Designing a minibinder against a Brucellaceae DnaA C-terminal domain protein

The starting design is a 69-residue minibinder that lays its second helix across the target, with its first helix making a smaller contribution alongside. The target is a chromosomal replication initiator DnaA C-terminal domain-containing protein from Brucellaceae.

Target sequence: MYAAAYSRNTDRAAKALIAKRNADRIEAERERKEQLRLEAKRREQERKEAERKRQEIYHNIIASYREVGMRKADTRLSIRDIVSDAVAGTAFTFDDVVGNRRTRSMCNIRHFAVLSAWAFRPDMSLPAIGRHLGGRDHTTILHSVNLFGFESREQAAAFISLHGREATMARLSKQAA

Starting binder: MSAEEKFIEKLEELYEEFLEKLRIILKKGEKTGDPKKVIMQIAGQIAIFQYRLKFLIKKFKKALEEEKQ

This is the structural model for those sequences.
């Protein structure tokens, strides 16, 4: 009689303990899921705000360039001026750069002239540069620029300014080798 | 306008543009905190300013020669 009563009380205590453990686990999982939802919302808000800030910065930069360009348009260098300077002192002319001659020396100086246009007119798109250079496609312009291995237009401009044509064109022999 | 007056006017415009580009670069650099990128951007703008100045001086020399003829 007493053994049966004790057995039932122990069984009820064990079931109550299991039920409490399950209830605690369910509540902890619910709290974890809520934290994950809040974190996801926070990340999405942060992503949207970062994108909005990038767009605002981009528009402010463009507006700055347009305002300066509109007031100072007559101080901007033409692609012809840059290319003529790039080939100055060689046997080649602006018309040679624009043309379709494909000798090794012509191609190399043309690549440098394209790089110079890219570096010293950072406001001009690749397609726009190509239109000034005999209707060349933007992929042709990009190919010429990429041969020199600069990371940016700014780096290219600084390198050309500091080291000059000969040192800049030497980067082509590393590609050819 | 004389060659000298045109040169000074264009030089002032060029310099003002250069300073404004530097201000934009430095302002963005404070937010990004990438000093290598900021230094490279400044070096690029200095190079472009010097390059444009070279052409401005060439135009000035040409204008002076034309006035003496």
């Amino acid at each position: 009689m007493y053994a049966a009563a004790y057995s039932r009380n122990t069984d009820r205590a064990a079931k109550a303990l299991i039920a409490k453990r399950n209830a605690d686990r369910i509540e902890a999982e619910r709290e974890r899921k809520e934290q994950l939802r809040l974190e996801a919302k926070r990340r999405e808000q942060e992503r949207k705000e970062a994108e909005r800030k990038r767009q605002e910065i981009y528009h402010n930069i463009i507006a700055s360039y347009r305002e300066v360009g509109m007031r100072k348009a007559d101080t901007r260098l033409s692609i012809r001026d840059i290319v003529s300077d790039a080939v100055a002192g060689t046997a080649f002319t602006f018309d040679d750069v624009v043309g379709n001659r494909r000798t090794r020396s012509m191609c190399n100086i043309r690549h440098f002239a394209v790089l110079s246009a890219w570096a010293f007119r950072p406001d001009m798109s690749l397609p726009a540069i190509g239109r000034h250079l005999g209707g060349r496609d933007h992929t042709t312009i990009l190919h010429s620029v990429n041969l020199f291995g600069f990371e940016s237009r700014e780096q290219a401009a600084a390198f050309i300014s500091l080291h000059g044509r000969e040192a800049t064109m030497a980067r082509l022999s590393k590609q050819a080798a | 306008m004389s060659a000298e007056e045109k040169f000074i006017e264009k030089l002032e415009e060029l310099y003002e543009e250069f300073l404004e580009k530097l201000r934009i670069i430095l302002k963005k650099g404070e937010k990004t905190g990438d000093p290598k990128k900021v230094i490279m951007q400044i070096a690029g703008q200095i190079a472009i300013f010097q390059y444009r100045l070279k052409f401005l001086i060439k135009k000035f020399k040409k204008a002076l020669e034309e006035e003496k003829q």

All structures and binding effects here come from a model that predicts complexes and rates their interfaces, so none is measured.

On binder helix 2, Y51 nestles among target L77, I82, D85 and F120 and hydrogen bonds to D85. A turn later, binder F55 rests against target L77, D81 and D85, while binder K54 and K58 form salt bridges with that same D85. Binder R52 lies along target L77 and hydrogen bonds to the backbone and side chain of target T75, both loop residues.

Earlier in the helix, binder M40 meets target E154 and Q155, binder A47 sits on target A157, binder I48 covers target P122, and binder Q50 hydrogen bonds to target S161. From helix 1, binder K10 makes a salt bridge with target D74.

Each mutant carries a replacement in the binder and is compared with the baseline, meaning the best design so far. A replacement is carried forward only if it improves on that baseline.

1. K54G is predicted to bind worse than the starting design. The lysine forms a salt bridge with target D85, whereas glycine makes no lasting contact. The binder shifts, bringing its E13 to target A73 and T75 and its Q41 to target E154, but these additions do not make up the difference. The lost charge pair is a likely cause, and glycine's flexibility may also weaken the helix.

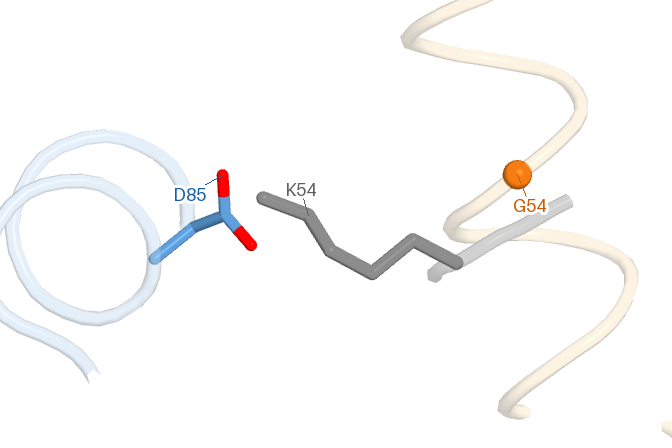
K54G beside target D85, with the old side chain in gray, the new residue in orange and the target's residues in blue. Each close-up shows one of several predicted models, with close polar atoms joined by dashes; the text goes by what most predictions agree on, which may be fewer bonds.

2. With E17K, predicted affinity is lower. This helix 1 glutamate only grazes target T75, and in a shifted pose the lysine hydrogen bonds to the backbone of target A73. The contacts do not explain the decline, though they show that a mutant can gain a hydrogen bond and still lose overall.

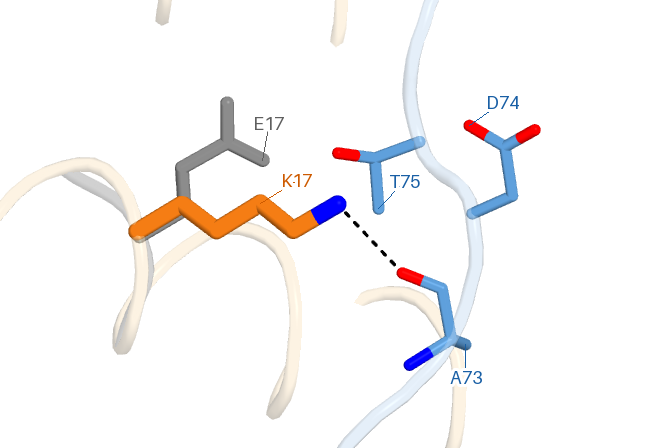
E17K near target A73, D74 and T75, with the old binder superimposed on the new pose.

3. The G44H mutant is predicted to bind far worse. Glycine 44, on helix 2, lightly brushes target E154, A157 and A158, and with histidine there the model cannot place the binder reliably. The probable reason is space: glycine lets helices approach closely, and an imidazole ring would force them apart.

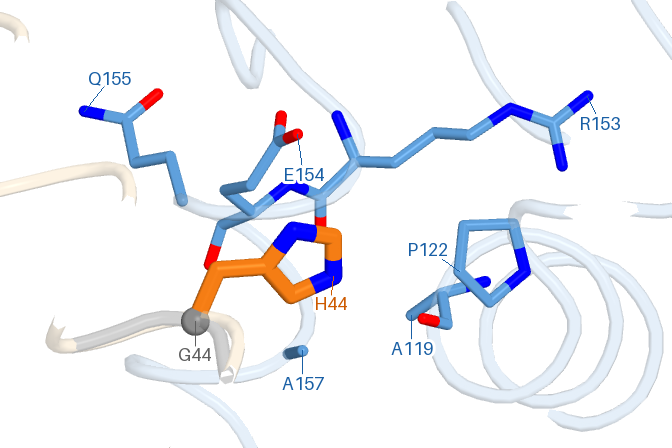
G44H overlaid on the earlier pose, among target residues including P122, E154 and A157.

4. Y51I lowers predicted affinity sharply. Tyrosine offers a broad ring to target L77, I82 and F120 and a hydroxyl to target D85, which suits a greasy patch with an acidic edge. The mutant has no dependable binding pose. Isoleucine is hydrophobic too, but it cannot make that hydrogen bond and is presumably too short to fill the site.

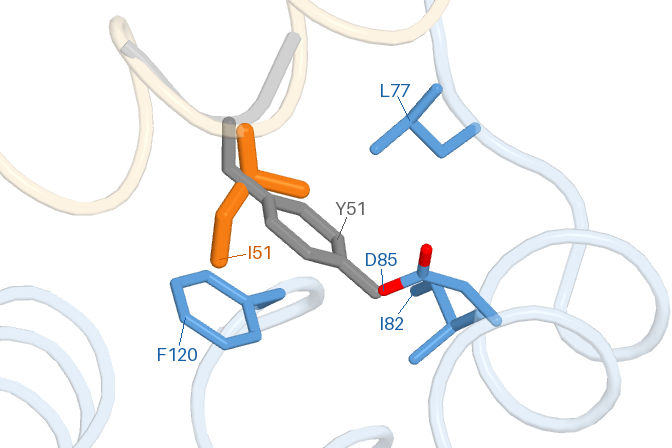
Y51I overlaid on the earlier pose, with target L77, I82, D85 and F120.

5. E9V is predicted to bind better and becomes the baseline. The helix 1 glutamate has no stable partner on the target, while valine settles against target I61 and Y65. The pose shifts, and the binder gives up both the contact between its M40 and target E154 and the salt bridge between its K58 and target D85. Covering a new hydrophobic patch appears to outweigh those losses.

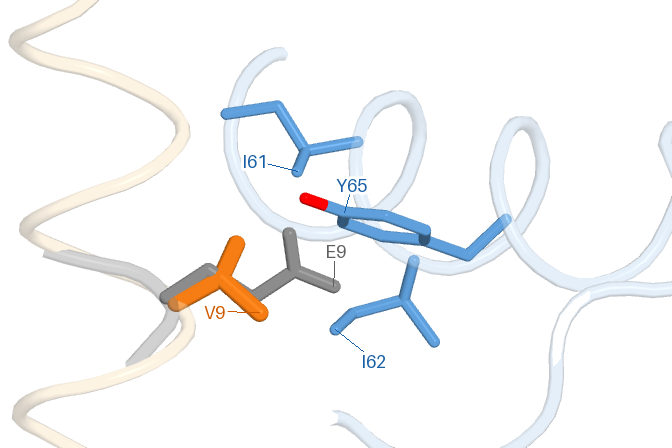
E9V with target I61, I62 and Y65, the old binder superimposed on the new pose.

6. Adding A43P to the E9V baseline gives much lower predicted affinity. Alanine makes only glancing contact with target A158. Proline keeps no consistent contact, and the binder adopts a different pose. Because proline lacks the backbone NH needed for helical hydrogen bonding, it probably distorts helix 2, which holds most of the interface.

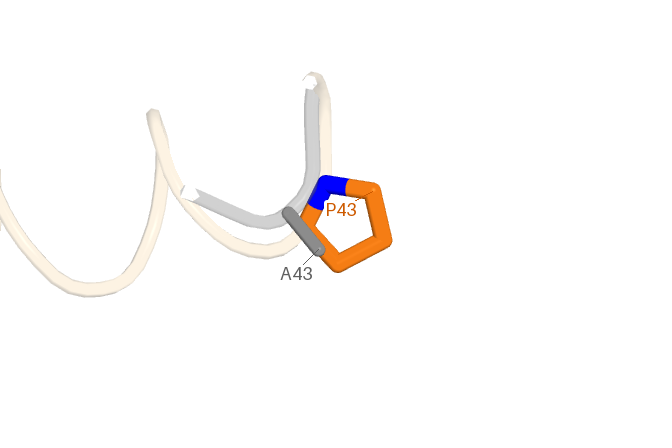
A43P with the old binder superimposed on the new pose and no target residue near enough to draw.

7. The L14F mutant is predicted to bind worse. Both leucine and phenylalanine lean on target T75. Binder K10 now reaches that threonine too, but binder E17 loses its hydrogen bond to it, and binder E13 no longer rests against target A73. The larger ring may disturb the way its neighbours fit this target loop.

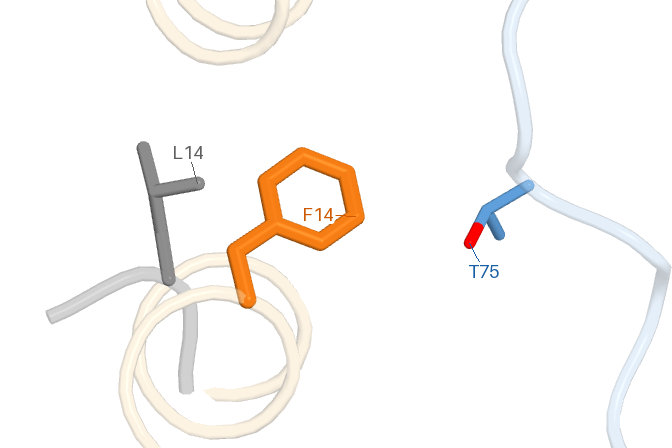
L14F next to target T75.

8. Predicted affinity is far lower with A47H. The alanine's methyl group sits directly against target A157, and the histidine version yields no trustworthy arrangement of the complex. Binder position 47 is about a helical turn from G44 and faces the same target helix, so crowding is again the likely explanation.

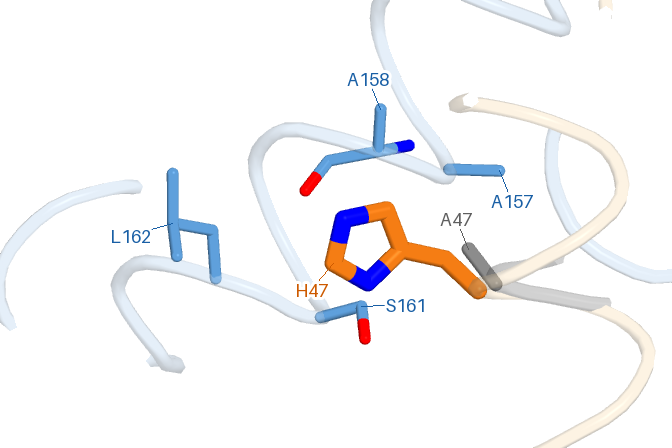
A47H overlaid on the earlier pose, with target A157, A158, S161 and L162.

9. G44I is predicted to bind much worse. Where glycine skims target E154, A157 and A158, isoleucine leaves the model unable to settle on a pose. A polar ring and a branched hydrocarbon have now both fared badly here, which points to size more than polarity as the problem.

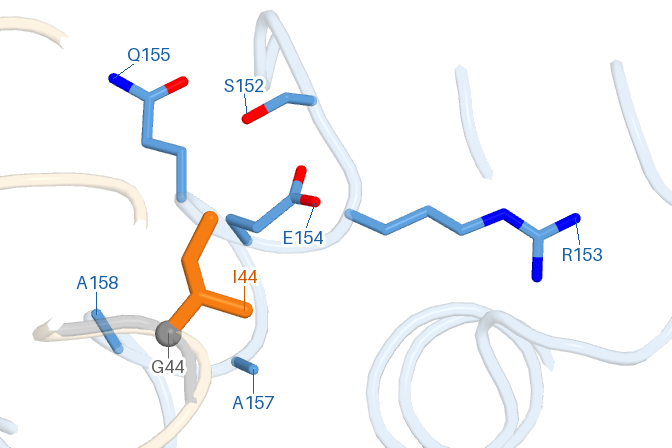
G44I overlaid on the earlier pose, facing target residues including E154, A157 and A158.

10. F55N brings a large drop in predicted affinity. Phenylalanine spreads over target L77, D81 and D85, while the asparagine mutant cannot be positioned with any certainty. The aspartates might make a polar side chain look suitable, but the site seems to need a broad nonpolar face to cover the leucine and the carbon portions of those acids.

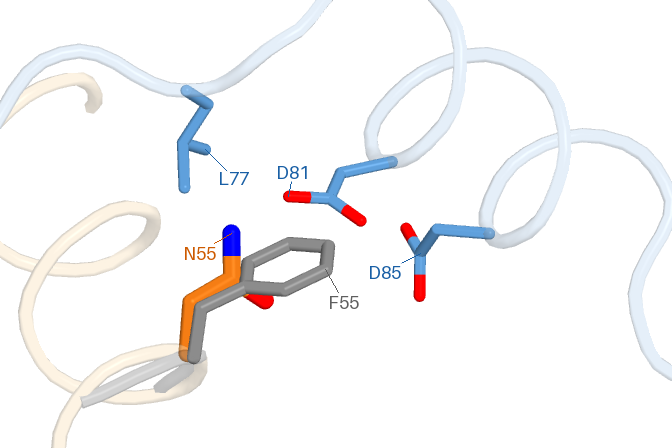
F55N overlaid on the earlier pose, with target L77, D81 and D85.

11. With E13A, predicted affinity is higher, so the baseline now carries E9V and E13A. The glutamate lies against target K72 and A73 and hydrogen bonds to the A73 backbone, whereas alanine only just reaches target A73 and T75. Contacts alone do not account for the gain. Alanine may stabilize helix 1, or it may spare the cost of stripping water from a charged group at the interface.

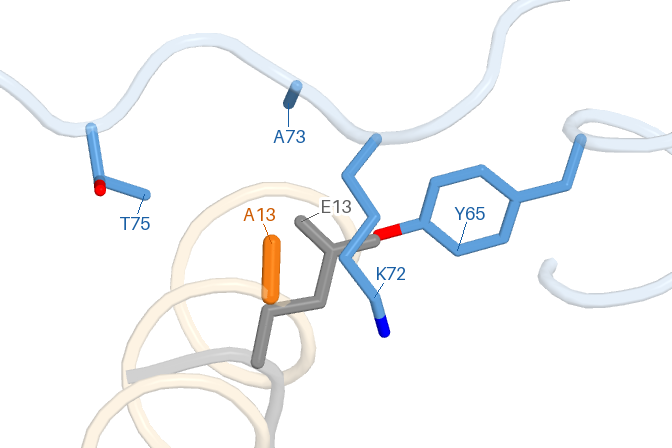
E13A with target Y65, K72, A73 and T75.

12. R52Q is predicted to bind about as well as the new baseline and is not kept. In this baseline the arginine lies along target L77. Glutamine preserves that contact and adds a hydrogen bond to the backbone of target T75, while binder I48 picks up target F120. The positive charge therefore looks dispensable, at least when the replacement can still reach the loop.

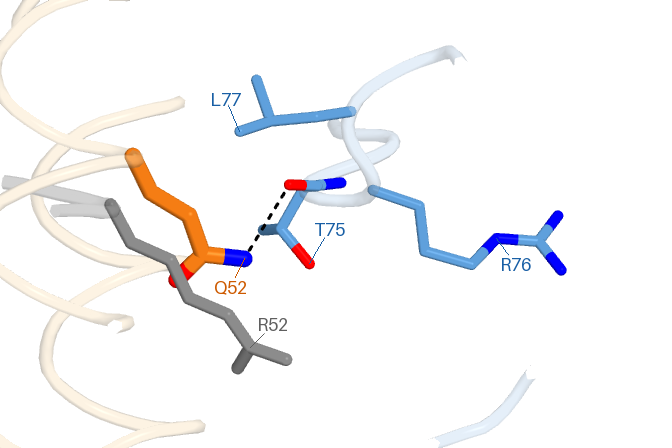
R52Q beside target T75, R76 and L77.

13. The G44S mutant is predicted to bind worse. Serine presses against target E154, which glycine only brushes, and binder R52 gains contact with target R76. The penalty is smaller than with histidine or isoleucine, as one would expect for a tight gap where even a small side chain costs something.

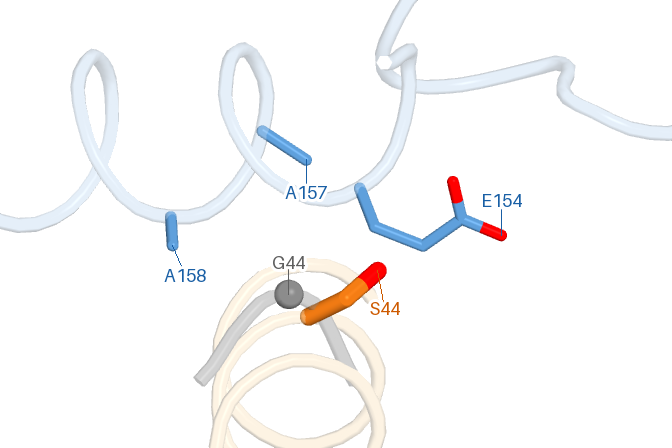
G44S facing target E154, A157 and A158.

14. Q41K leaves predicted affinity essentially unchanged, so glutamine stays. Either side chain rests against target E154, and in the mutant binder R52 also touches target R76. A lysine beside a glutamate suggests a salt bridge, but none appears in the model. Placing opposite charges near each other does not guarantee a useful pair.

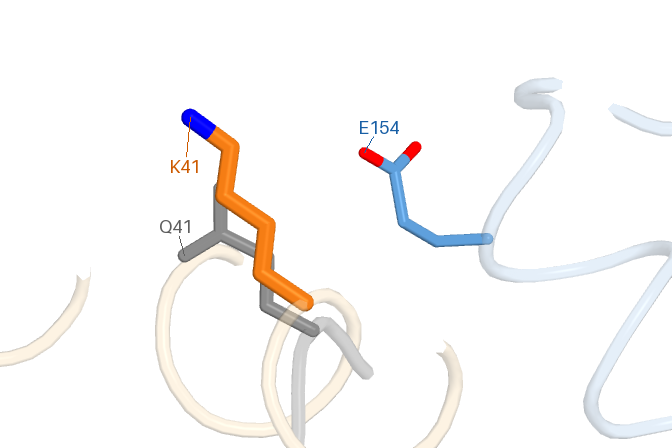
Q41K next to target E154.

15. For E12N, predicted affinity is about the same, and the baseline stands. Neither glutamate nor asparagine holds a persistent contact with the target from this helix 1 position. Elsewhere, the hydrogen bond from binder Q50 to target S161 disappears without evident cost, suggesting that it contributes little.

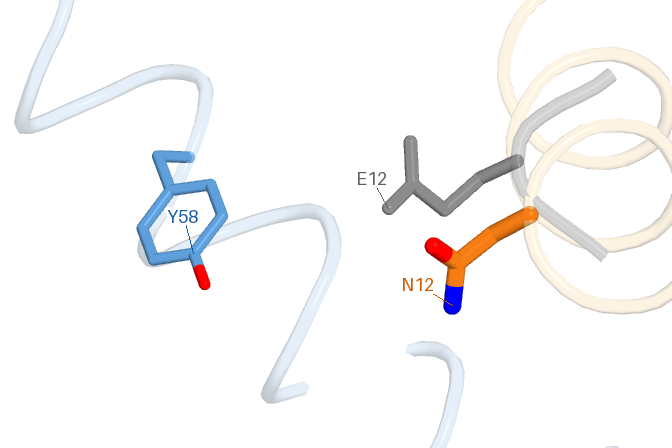
E12N with target Y58.

16. Q50K is predicted to bind much like the baseline and is not carried forward. Glutamine's hydrogen bond to target S161 gives way to a faint contact from lysine. This agrees with the previous mutant, and a plausible reading is that water serves these polar groups about as well as they serve each other.

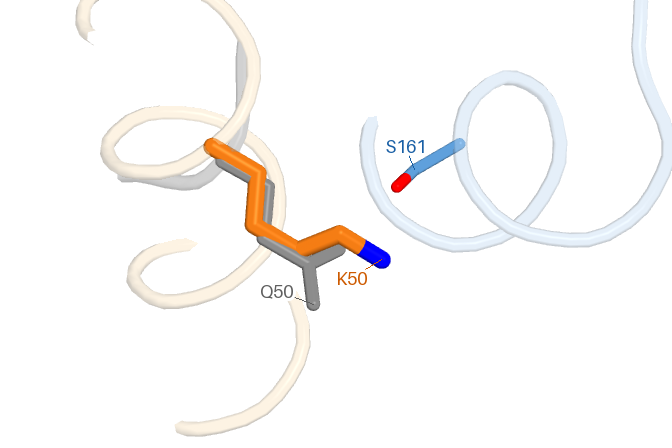
Q50K beside target S161.

17. L19M makes no appreciable difference to predicted affinity, so leucine remains. Neither residue engages the target in a sustained way, although binder R52 again gains contact with target R76. A neutral result is reasonable for an exchange of similarly sized hydrophobic side chains outside the interface.

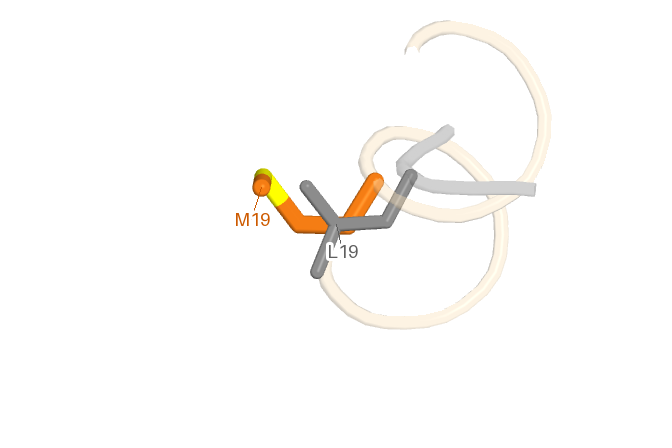
L19M, with no target residue near enough to draw.

The best design overall is the starting binder with E9V and E13A. It is predicted to bind far better than the start, and the model is confident about its interface.

Final binder: MSAEEKFIVKLEALYEEFLEKLRIILKKGEKTGDPKKVIMQIAGQIAIFQYRLKFLIKKFKKALEEEKQ

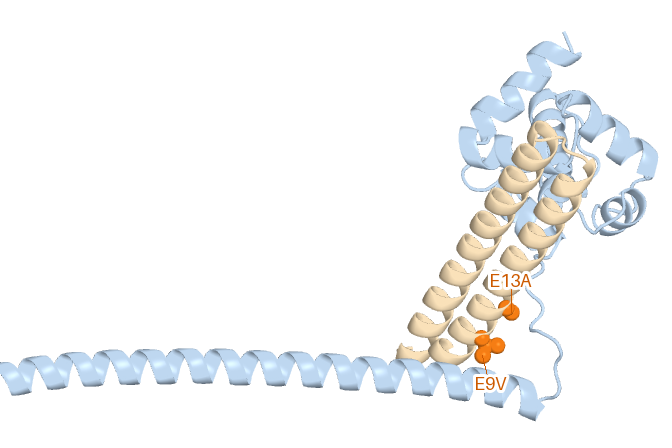
The whole final complex, with the target in pale blue, the binder in pale orange and the changed side chains, V9 and A13, as orange spheres.

So what does this target want from a binder? The predictions favor aromatic side chains at binder positions 51 and 55, covering the surface around target L77 and D85, with the tyrosine hydroxyl reaching that aspartate. The smaller, nonaromatic replacement tried at each position is very costly. Lysine at binder position 54, paired with target D85, is preferred to glycine.

Where helix 2 passes target E154 to A158, the predictions favor very small residues: glycine at binder position 44 and alanine at 47. The sparse contacts of G44 are easy to mistake for room to grow, yet even serine lowers predicted affinity. Binder M40 and I48 supply hydrophobic contact on either side, though no mutant tests them.

On helix 1, the predictions favor valine at position 9 against target Y65, and alanine over glutamate at 13. Binder L14 and E17, which meet target T75, do better than phenylalanine and lysine respectively. Binder positions 12, 19, 41, 50 and 52 each tolerate the replacement tried. The main things to avoid, as modelled, are bulk at 44 or 47, proline at 43 within the binding helix, and the loss of either aromatic ring.